The target is the antibiotic biosynthesis monooxygenase of Iodobacter ciconiae.

Target sequence: MVGPVSPPPSNSNKHRPHTMSMYIFATLESLPHTVEEVRAVLRNMAVSSRQEPGCLHYQLLQSAEQPTLLHVFEEYKDAESISAHQASPHYQNYRQIISDKLARQPSVTIMTSLLTDRSGH

Starting minibinder: EVSEEEREIRNALTALQILYDVVDSAPIGGAEKAIAKWFKDNRGLLTPKQRETFLRFARVYIKAARKAKRAQQ

In silico complex, binder last:
């Protein structure tokens, strides 16, 4: 199985200053017949998002019990990075492609951590 | 007991969440207009600090969106 996979850029381990990361947890539910299309769109989103300077982590997850239920967990270095992500061409493309493939509007929640990030390790 | 720093974080989260939701609810290509309309209609729901923060994040979004649009041409 081979898809177009970009390796992470050199120095993809972004330095973490003493600032509070911001996190996004998103939940999408596909229609029964669109699961694979939604997965493919989100996979492309992950590749592009991980190349953003402000994106520190981006994980795509699928519910074990409900395959149509997909989650994205994301970490950004600051609020401006979240705005840049949402404004990006890949985010705009995702919105156009996904709009008629979901059972309901995605849930997107922006959060901060309650615990301090692990000390640079 | 809420520190000044924690209060600033809470204000930023509120503003950012609202902005994110406004953009995602807008028609494709219509986010800038939707942001302006939401703010005019709803600014009274925000404290003065939250308004300032919302507008700061909105300007960041709009600048990034315009840059992305130029790159697509």
């Amino acid at each position: 199985m081979v898809g177009p996979v970009s390796p992470p850029p050199s120095n993809s381990n972004k330095h973490r200053p003493h600032t509070m990361s911001m996190y996004i947890f998103a939940t999408l539910e596909s229609l029964p017949h669109t699961v694979e299309e939604v997965r493919a769109v989100l996979r492309n989103m992950a590749v592009s998002s991980r190349q953003e300077p402000g994106c520190l982590h981006y994980q795509l997850l699928q519910s074990a019990e409900q395959p149509t239920l997909l989650h994205v967990f994301e970490e950004y270095k600051d609020a401006e990075s979240i705005s840049a992500h949402q404004a990006s061409p890949h985010y705009q493309n995702y919105r156009q492609i996904i709009s008629d493939k979901l059972a309901r509007q995605p849930s997107v929640t922006i959060m901060t951590s309650l615990l301090t990030d692990r000390s640079g390790h | 007991e809420v520190s000044e720093e924690e209060r600033e974080i809470r204000n930023a989260l509120t503003a950012l969440q609202i902005l994110y939701d406004v953009v995602d609810s807008a028609p494709i290509g219509g986010a800038e207009k939707a942001i302006a309309k939401w703010f005019k209609d709803n600014r009274g729901l925000l404290t003065p600090k939250q308004r300032e923060t919302f507008l700061r994040f909105a300007r960041v979004y709009i600048k990034a969106a315009r840059k992305a649009k130029r790159a697509q041409q």

Every structure here is predicted, and every effect on binding is computed from those models rather than measured.

## Candidate 1

What happens when the starting design, our first template, receives L13V, L19M and Y61H? The predicted effect is strongly negative, with no reliable pose. In the template, helix 1's L13 packs against target M22, I110, M111 and T112, L19 grazes target S83, and helix 3's Y61 rests on target Q86 and A87. Smaller side chains at 13 and 61 may leave gaps.

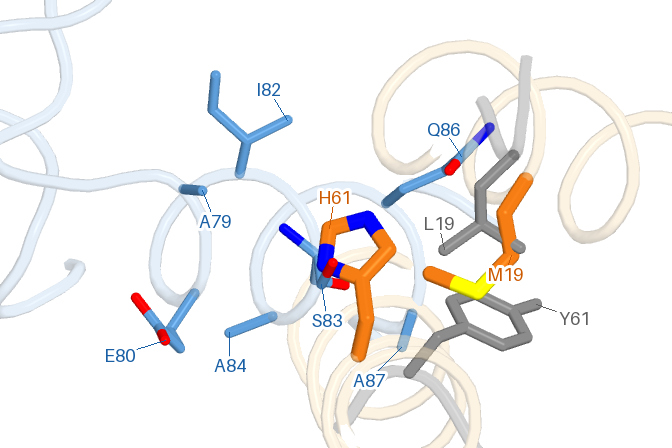
Y61H and L19M are overlaid on the template's pose near target S83, Q86 and A87, with old side chains gray, new ones orange and target residues blue. In every panel, a dashed line is a polar contact in that particular model; the description keeps to bonds found in a majority of the models.

## Candidate 2

How do Y20H, V23Q and A65R fare? They rank far worse. Histidine keeps Y20's hydrogen bond to target Y91 but loses its packing on target I82, Y91 and I110, while Q23 stops packing on target Q86. New contacts from R65 to target A87 and Q92 apparently cannot compensate.

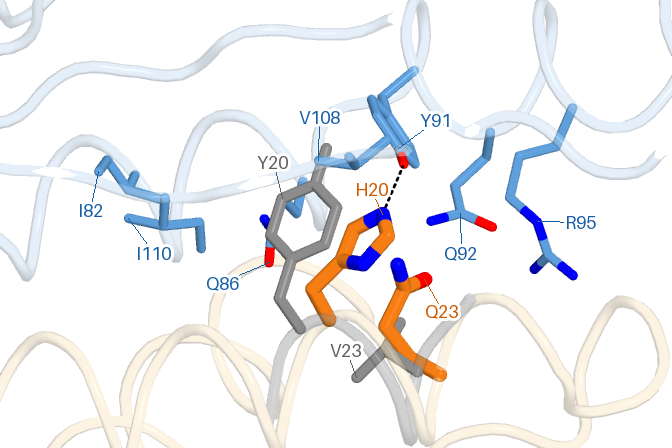
Y20H and V23Q appear with target I82, Q86, Y91 and R95.

## Candidate 3

What about Y20L alone? It ranks far worse. Leucine still packs on target Q86, V108 and I110, but no longer on I82 or Y91, and cannot hydrogen-bond to Y91. This site seems to need tyrosine's reach and polar tip.

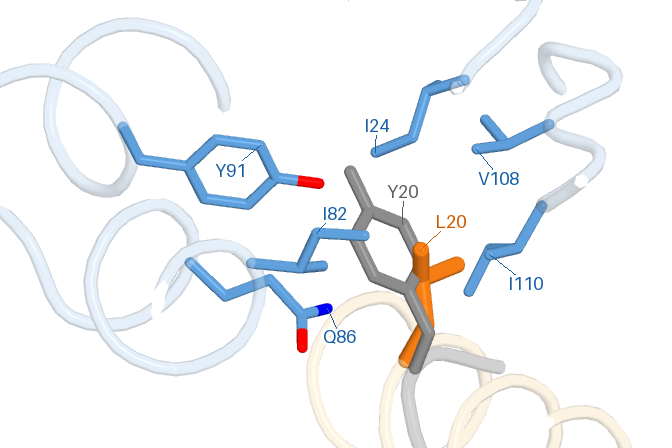
Y20L is shown among target I82, Q86, Y91 and I110.

## Candidate 4

What does Q17L do? Its predicted effect is strongly negative, and no dependable complex emerges. Binder Q17 hydrogen-bonds to the target strand's backbone at V108 and I110. Leucine has no amide to make these bonds, which probably help position helix 1.

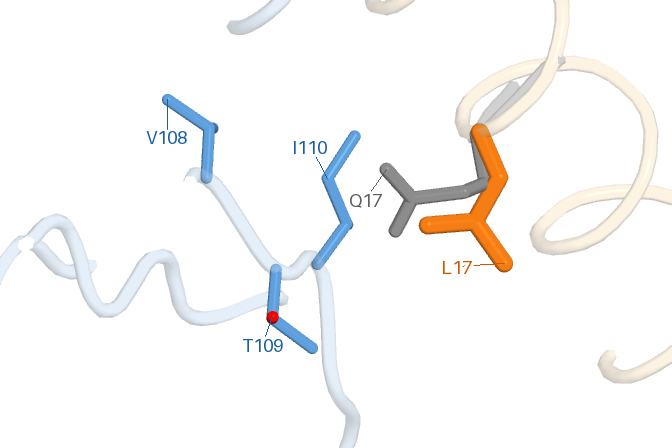
Q17L is overlaid on the template's pose beside target V108, T109 and I110.

## Candidate 5

Where do I9Y, L19F and R56Q land? They rank far worse, without a trustworthy pose. Binder I9 only brushes target M20 and T112, while helix 3's R56 forms a salt bridge with target E80. Lost charge or added bulk could be responsible.

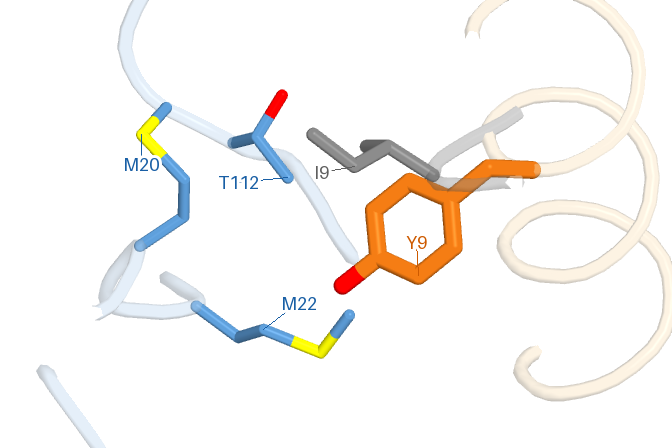
I9Y is overlaid on the template's pose near target M20, M22 and T112.

## Candidate 6

And V23K, S25Y and A68I? The predicted effect is strongly negative, leaving the pose uncertain. Binder V23 packs on target Q86, S25 skims target R95 and Q105, and A68 sits against target P89. Each replacement is larger, so crowding is plausible.

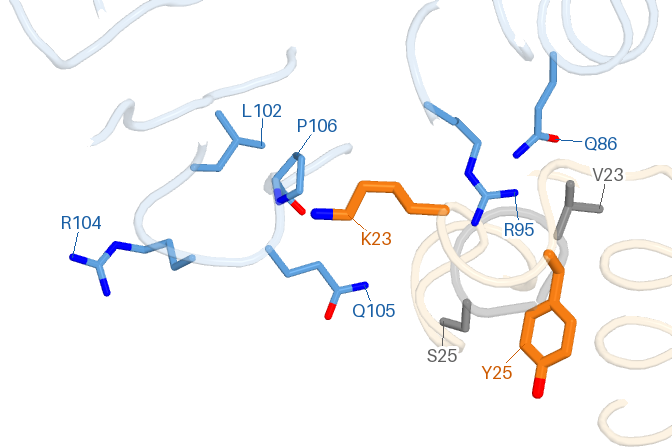
V23K and S25Y are overlaid on the template's pose near target Q86, R95 and Q105.

## Candidate 7

What follows from Y20H, D21L and D24A? The candidate ranks far worse and has no convincing pose. Binder D21 hardly meets target V108, but D24 hydrogen-bonds to target Q86 and Y91. Alanine cannot, which may compound the loss of Y20.

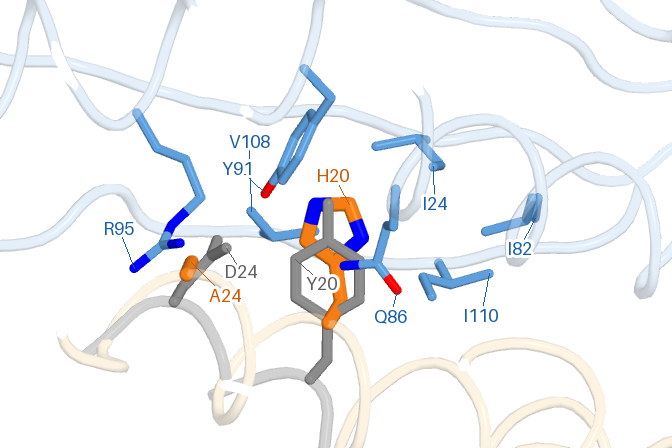
Y20H and D24A appear with target Q86, Y91 and R95.

## Candidate 8

How about L16E, V23I and V60A? Their predicted effect is strongly negative, with no settled placement. Binder L16 lies against target A79, I82 and I110, a hydrophobic patch poorly suited to a charge. Shrinking V60 may also weaken its packing on target E80 and S83.

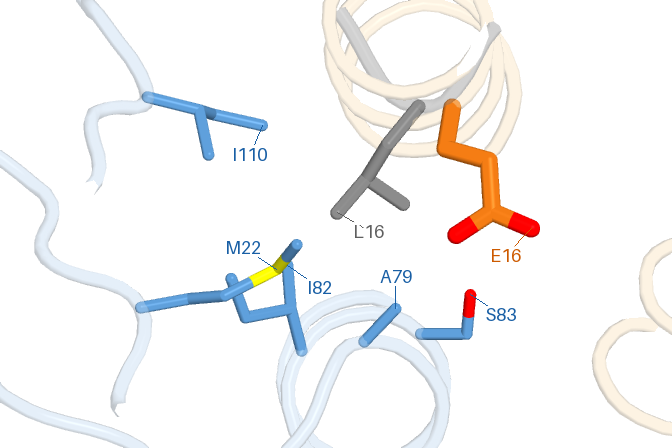
L16E is overlaid on the template's pose near target A79, I82 and I110.

## Candidate 9

What does V23T change? It ranks far worse, yielding no reliable complex. Threonine matches valine's shape but puts a hydroxyl where a methyl was, beside target Q86. A nonpolar surface may matter here, though the contacts do not explain so large a drop.

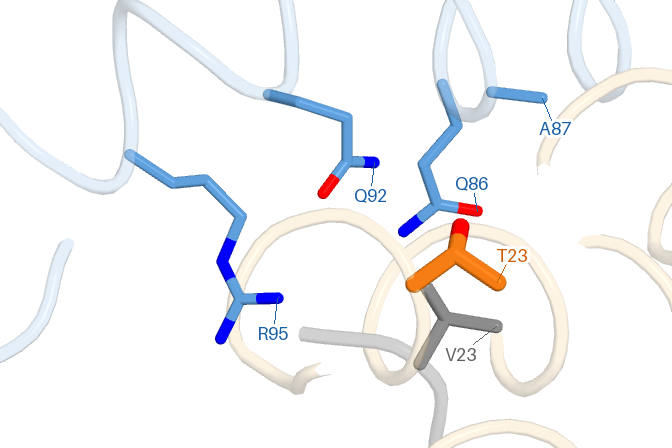
V23T is overlaid on the template's pose near target Q86 and R95.

## Candidate 10

What comes of N11D? It ranks better and becomes the template. Neither side chain at this helix 1 position steadily touches the target, so the contacts leave the gain unexplained.

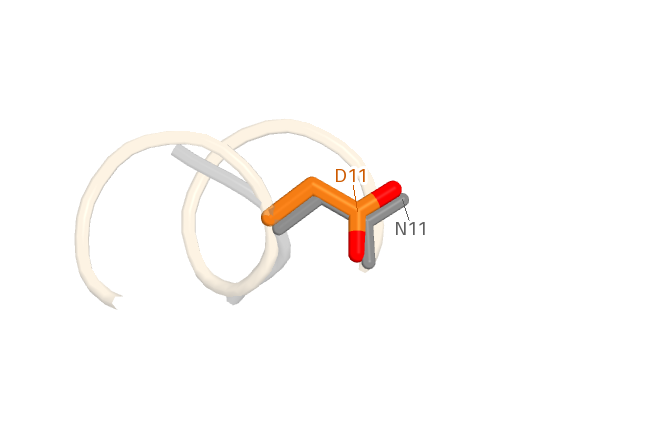
N11D is shown with no target residue close enough to draw.

## Candidate 11

How do I9T, Q17Y and Y61M compare? They rank far worse. T9 loosens the packing I9 now makes on target M20 and T112. Y17 keeps the hydrogen bond to target I110 but loses that to V108, and binder Y20 loses its bonds to target Q86 and Y91. M61 preserves the old contacts, so the trouble may lie in helix 1.

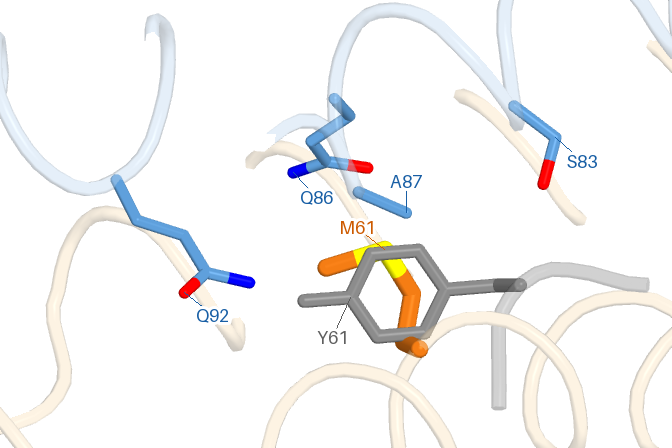
Y61M appears with target S83, Q86 and A87.

## Candidate 12

What is the effect of F57N? The predicted effect is positive, and this is the new template. Helix 3's F57 packed on target A79, whereas asparagine only brushes A79, E80 and S83. A small polar residue may suit this partly polar surface, although no new contact accounts for the gain.

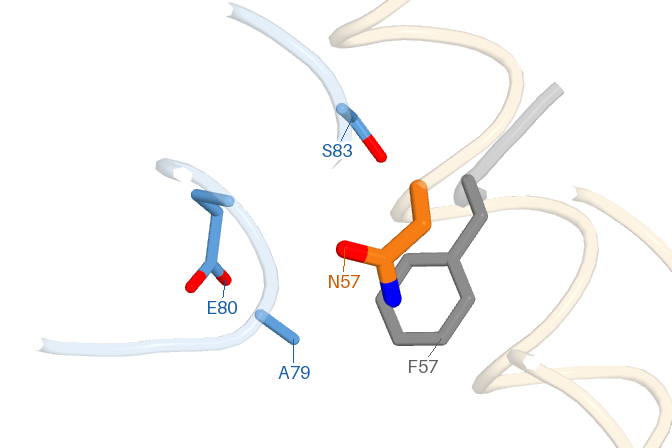
F57N is shown near target A79, E80 and S83.

## Candidate 13

Where does R7Q rank? It comes out about level, so the template stands. Neither residue at this helix 1 position has a lasting target contact, consistent with its charge mattering little.

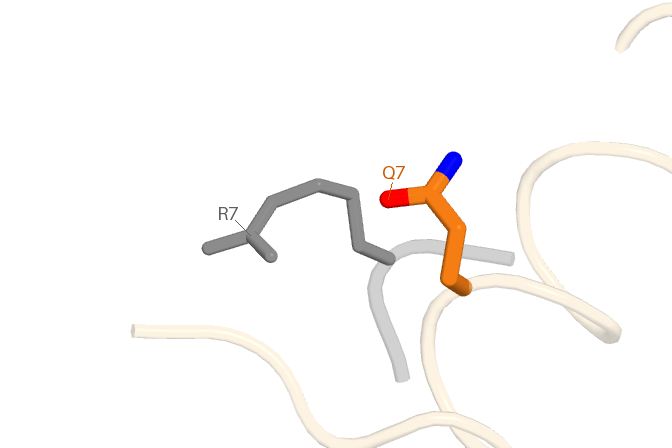
R7Q is shown with no target residue close enough to draw.

## Candidate 14

What happens with L16I, Y20Q and D21G? The predicted effect is strongly negative. I16 keeps target A79 but loses I110, and Q20 loses packing on target I82 and the hydrogen bond to Y91, echoing Y20L. Glycine may also destabilize helix 1.

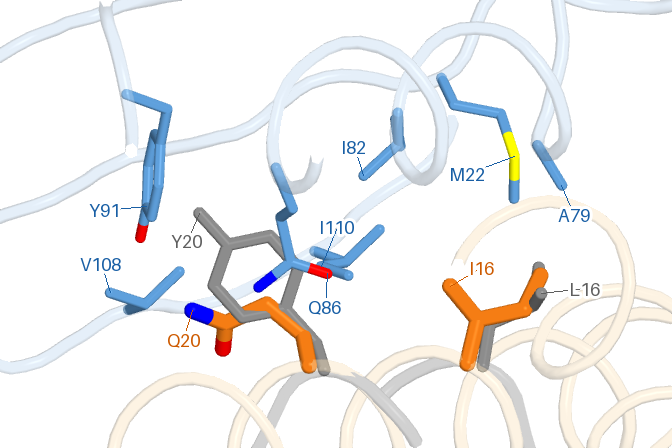
Y20Q and L16I appear with target A79, I82, Y91 and I110.

## Candidate 15

How do D24T, I28T and N57V perform? They rank far worse, with no credible pose. Threonine may be unable to reproduce D24's hydrogen bonds to target Q86 and Y91. It also adds polarity where the binder's loop residue I28 packs along target R95 and Q96.

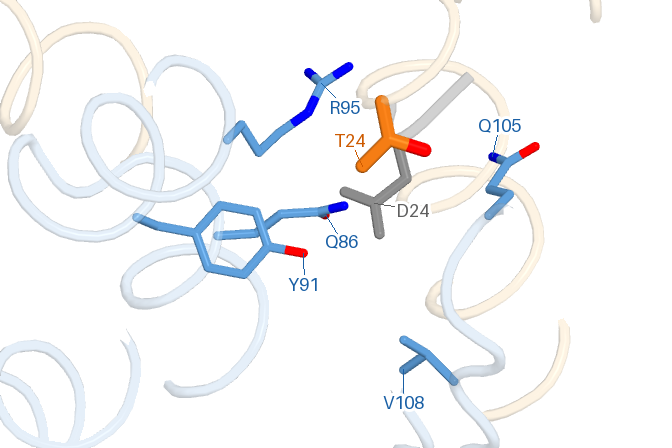
D24T is overlaid on the template's pose near target Q86, Y91 and R95.

## Candidate 16

And E5Q, Y20M and D24T? Their predicted effect is strongly negative, and the placement is unreliable. Binder E5 has no steady target contact, so suspicion falls on the other edits, which remove side chains that hydrogen-bond to target Y91.

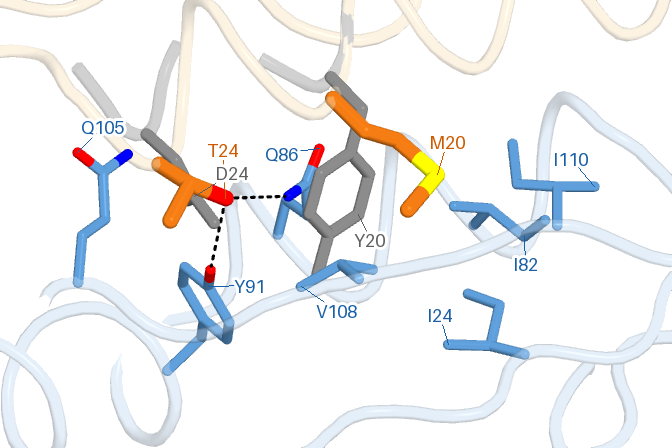
Y20M and D24T appear with target I82, Q86 and Y91.

## Candidate 17

What do A12S, I28V and A64V bring? They rank better, and all enter the template. Position 12 still has no steady target contact, and V28 keeps the packing on target R95 and Q96. In helix 3, A64 only grazed target A87, while V64 packs on A84 and A87, and binder V60 now reaches A84 too. Filling this space may help, but no edit is isolated.

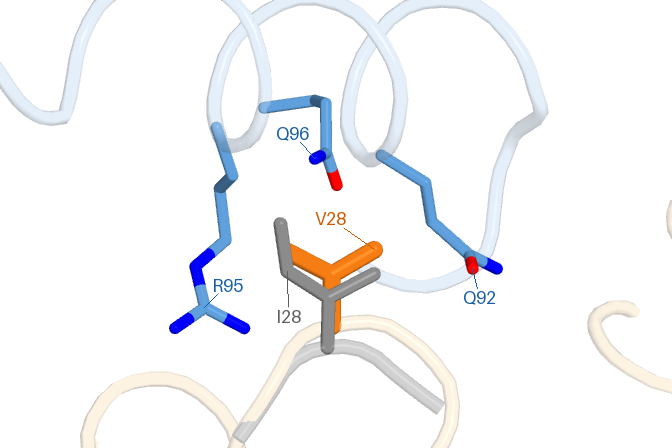
I28V is shown beside target Q92, R95 and Q96.

## Candidate 18

What does L16A do? The predicted effect is neutral, and the template keeps leucine. By now L16 packs only on target A79, and alanine lightly touches A79 and I110. Binder N57 loses the hydrogen bond it has acquired to target E80's backbone, while I9 regains target T112. Bulk at 16 seems dispensable here.

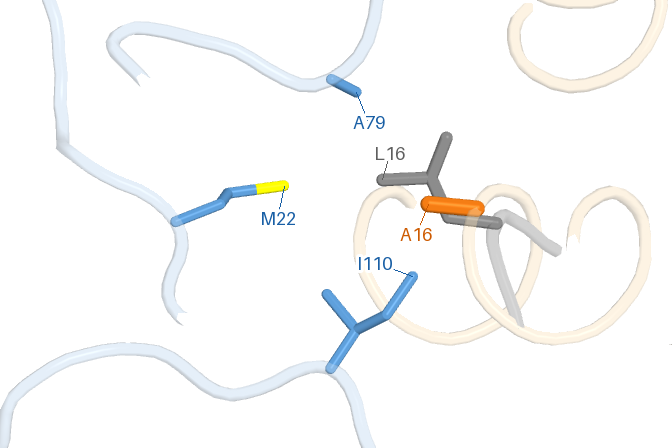
L16A appears with target M22, A79 and I110.

## What the predictions favor

The best design is candidate 17, carrying N11D, A12S, I28V, F57N and A64V. It ranks far better than the start, with a confidently predicted interface.

Final sequence: EVSEEEREIRDSLTALQILYDVVDSAPVGGAEKAIAKWFKDNRGLLTPKQRETFLRNARVYIKVARKAKRAQQ

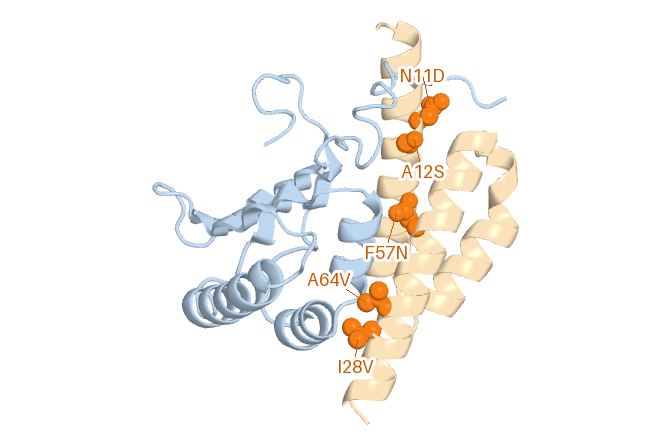
The final complex shows the target in pale blue, the binder in pale orange and side chains that differ from the start as orange spheres.

On binder helix 1, the predictions favor glutamine at 17 to bond with the target backbone at V108 and I110, tyrosine at 20 to pack around target I82, Q86, V108 and I110 while bonding to Y91, and valine at 23 against target Q86. Each has a single-edit comparison behind it. Leucine at 13, over target M22 and I110 to T112, and aspartate at 24, bonding to target Q86 and Y91, also look important, though they were only edited in combination.

In the binder's loop, valine or isoleucine at 28 fits along target R95 and Q96. On helix 3, the favored arrangement has R56 paired with target E80, asparagine rather than phenylalanine at 57, compact valines at 60 and 64 over target A84, and Y61 against target Q86 and A87.

The predictions argue against replacing binder Y20, removing Q17's amide or making position 23 polar. More tentatively, they discourage losing D24's carboxylate or putting a charge at 16, where alanine is tolerated.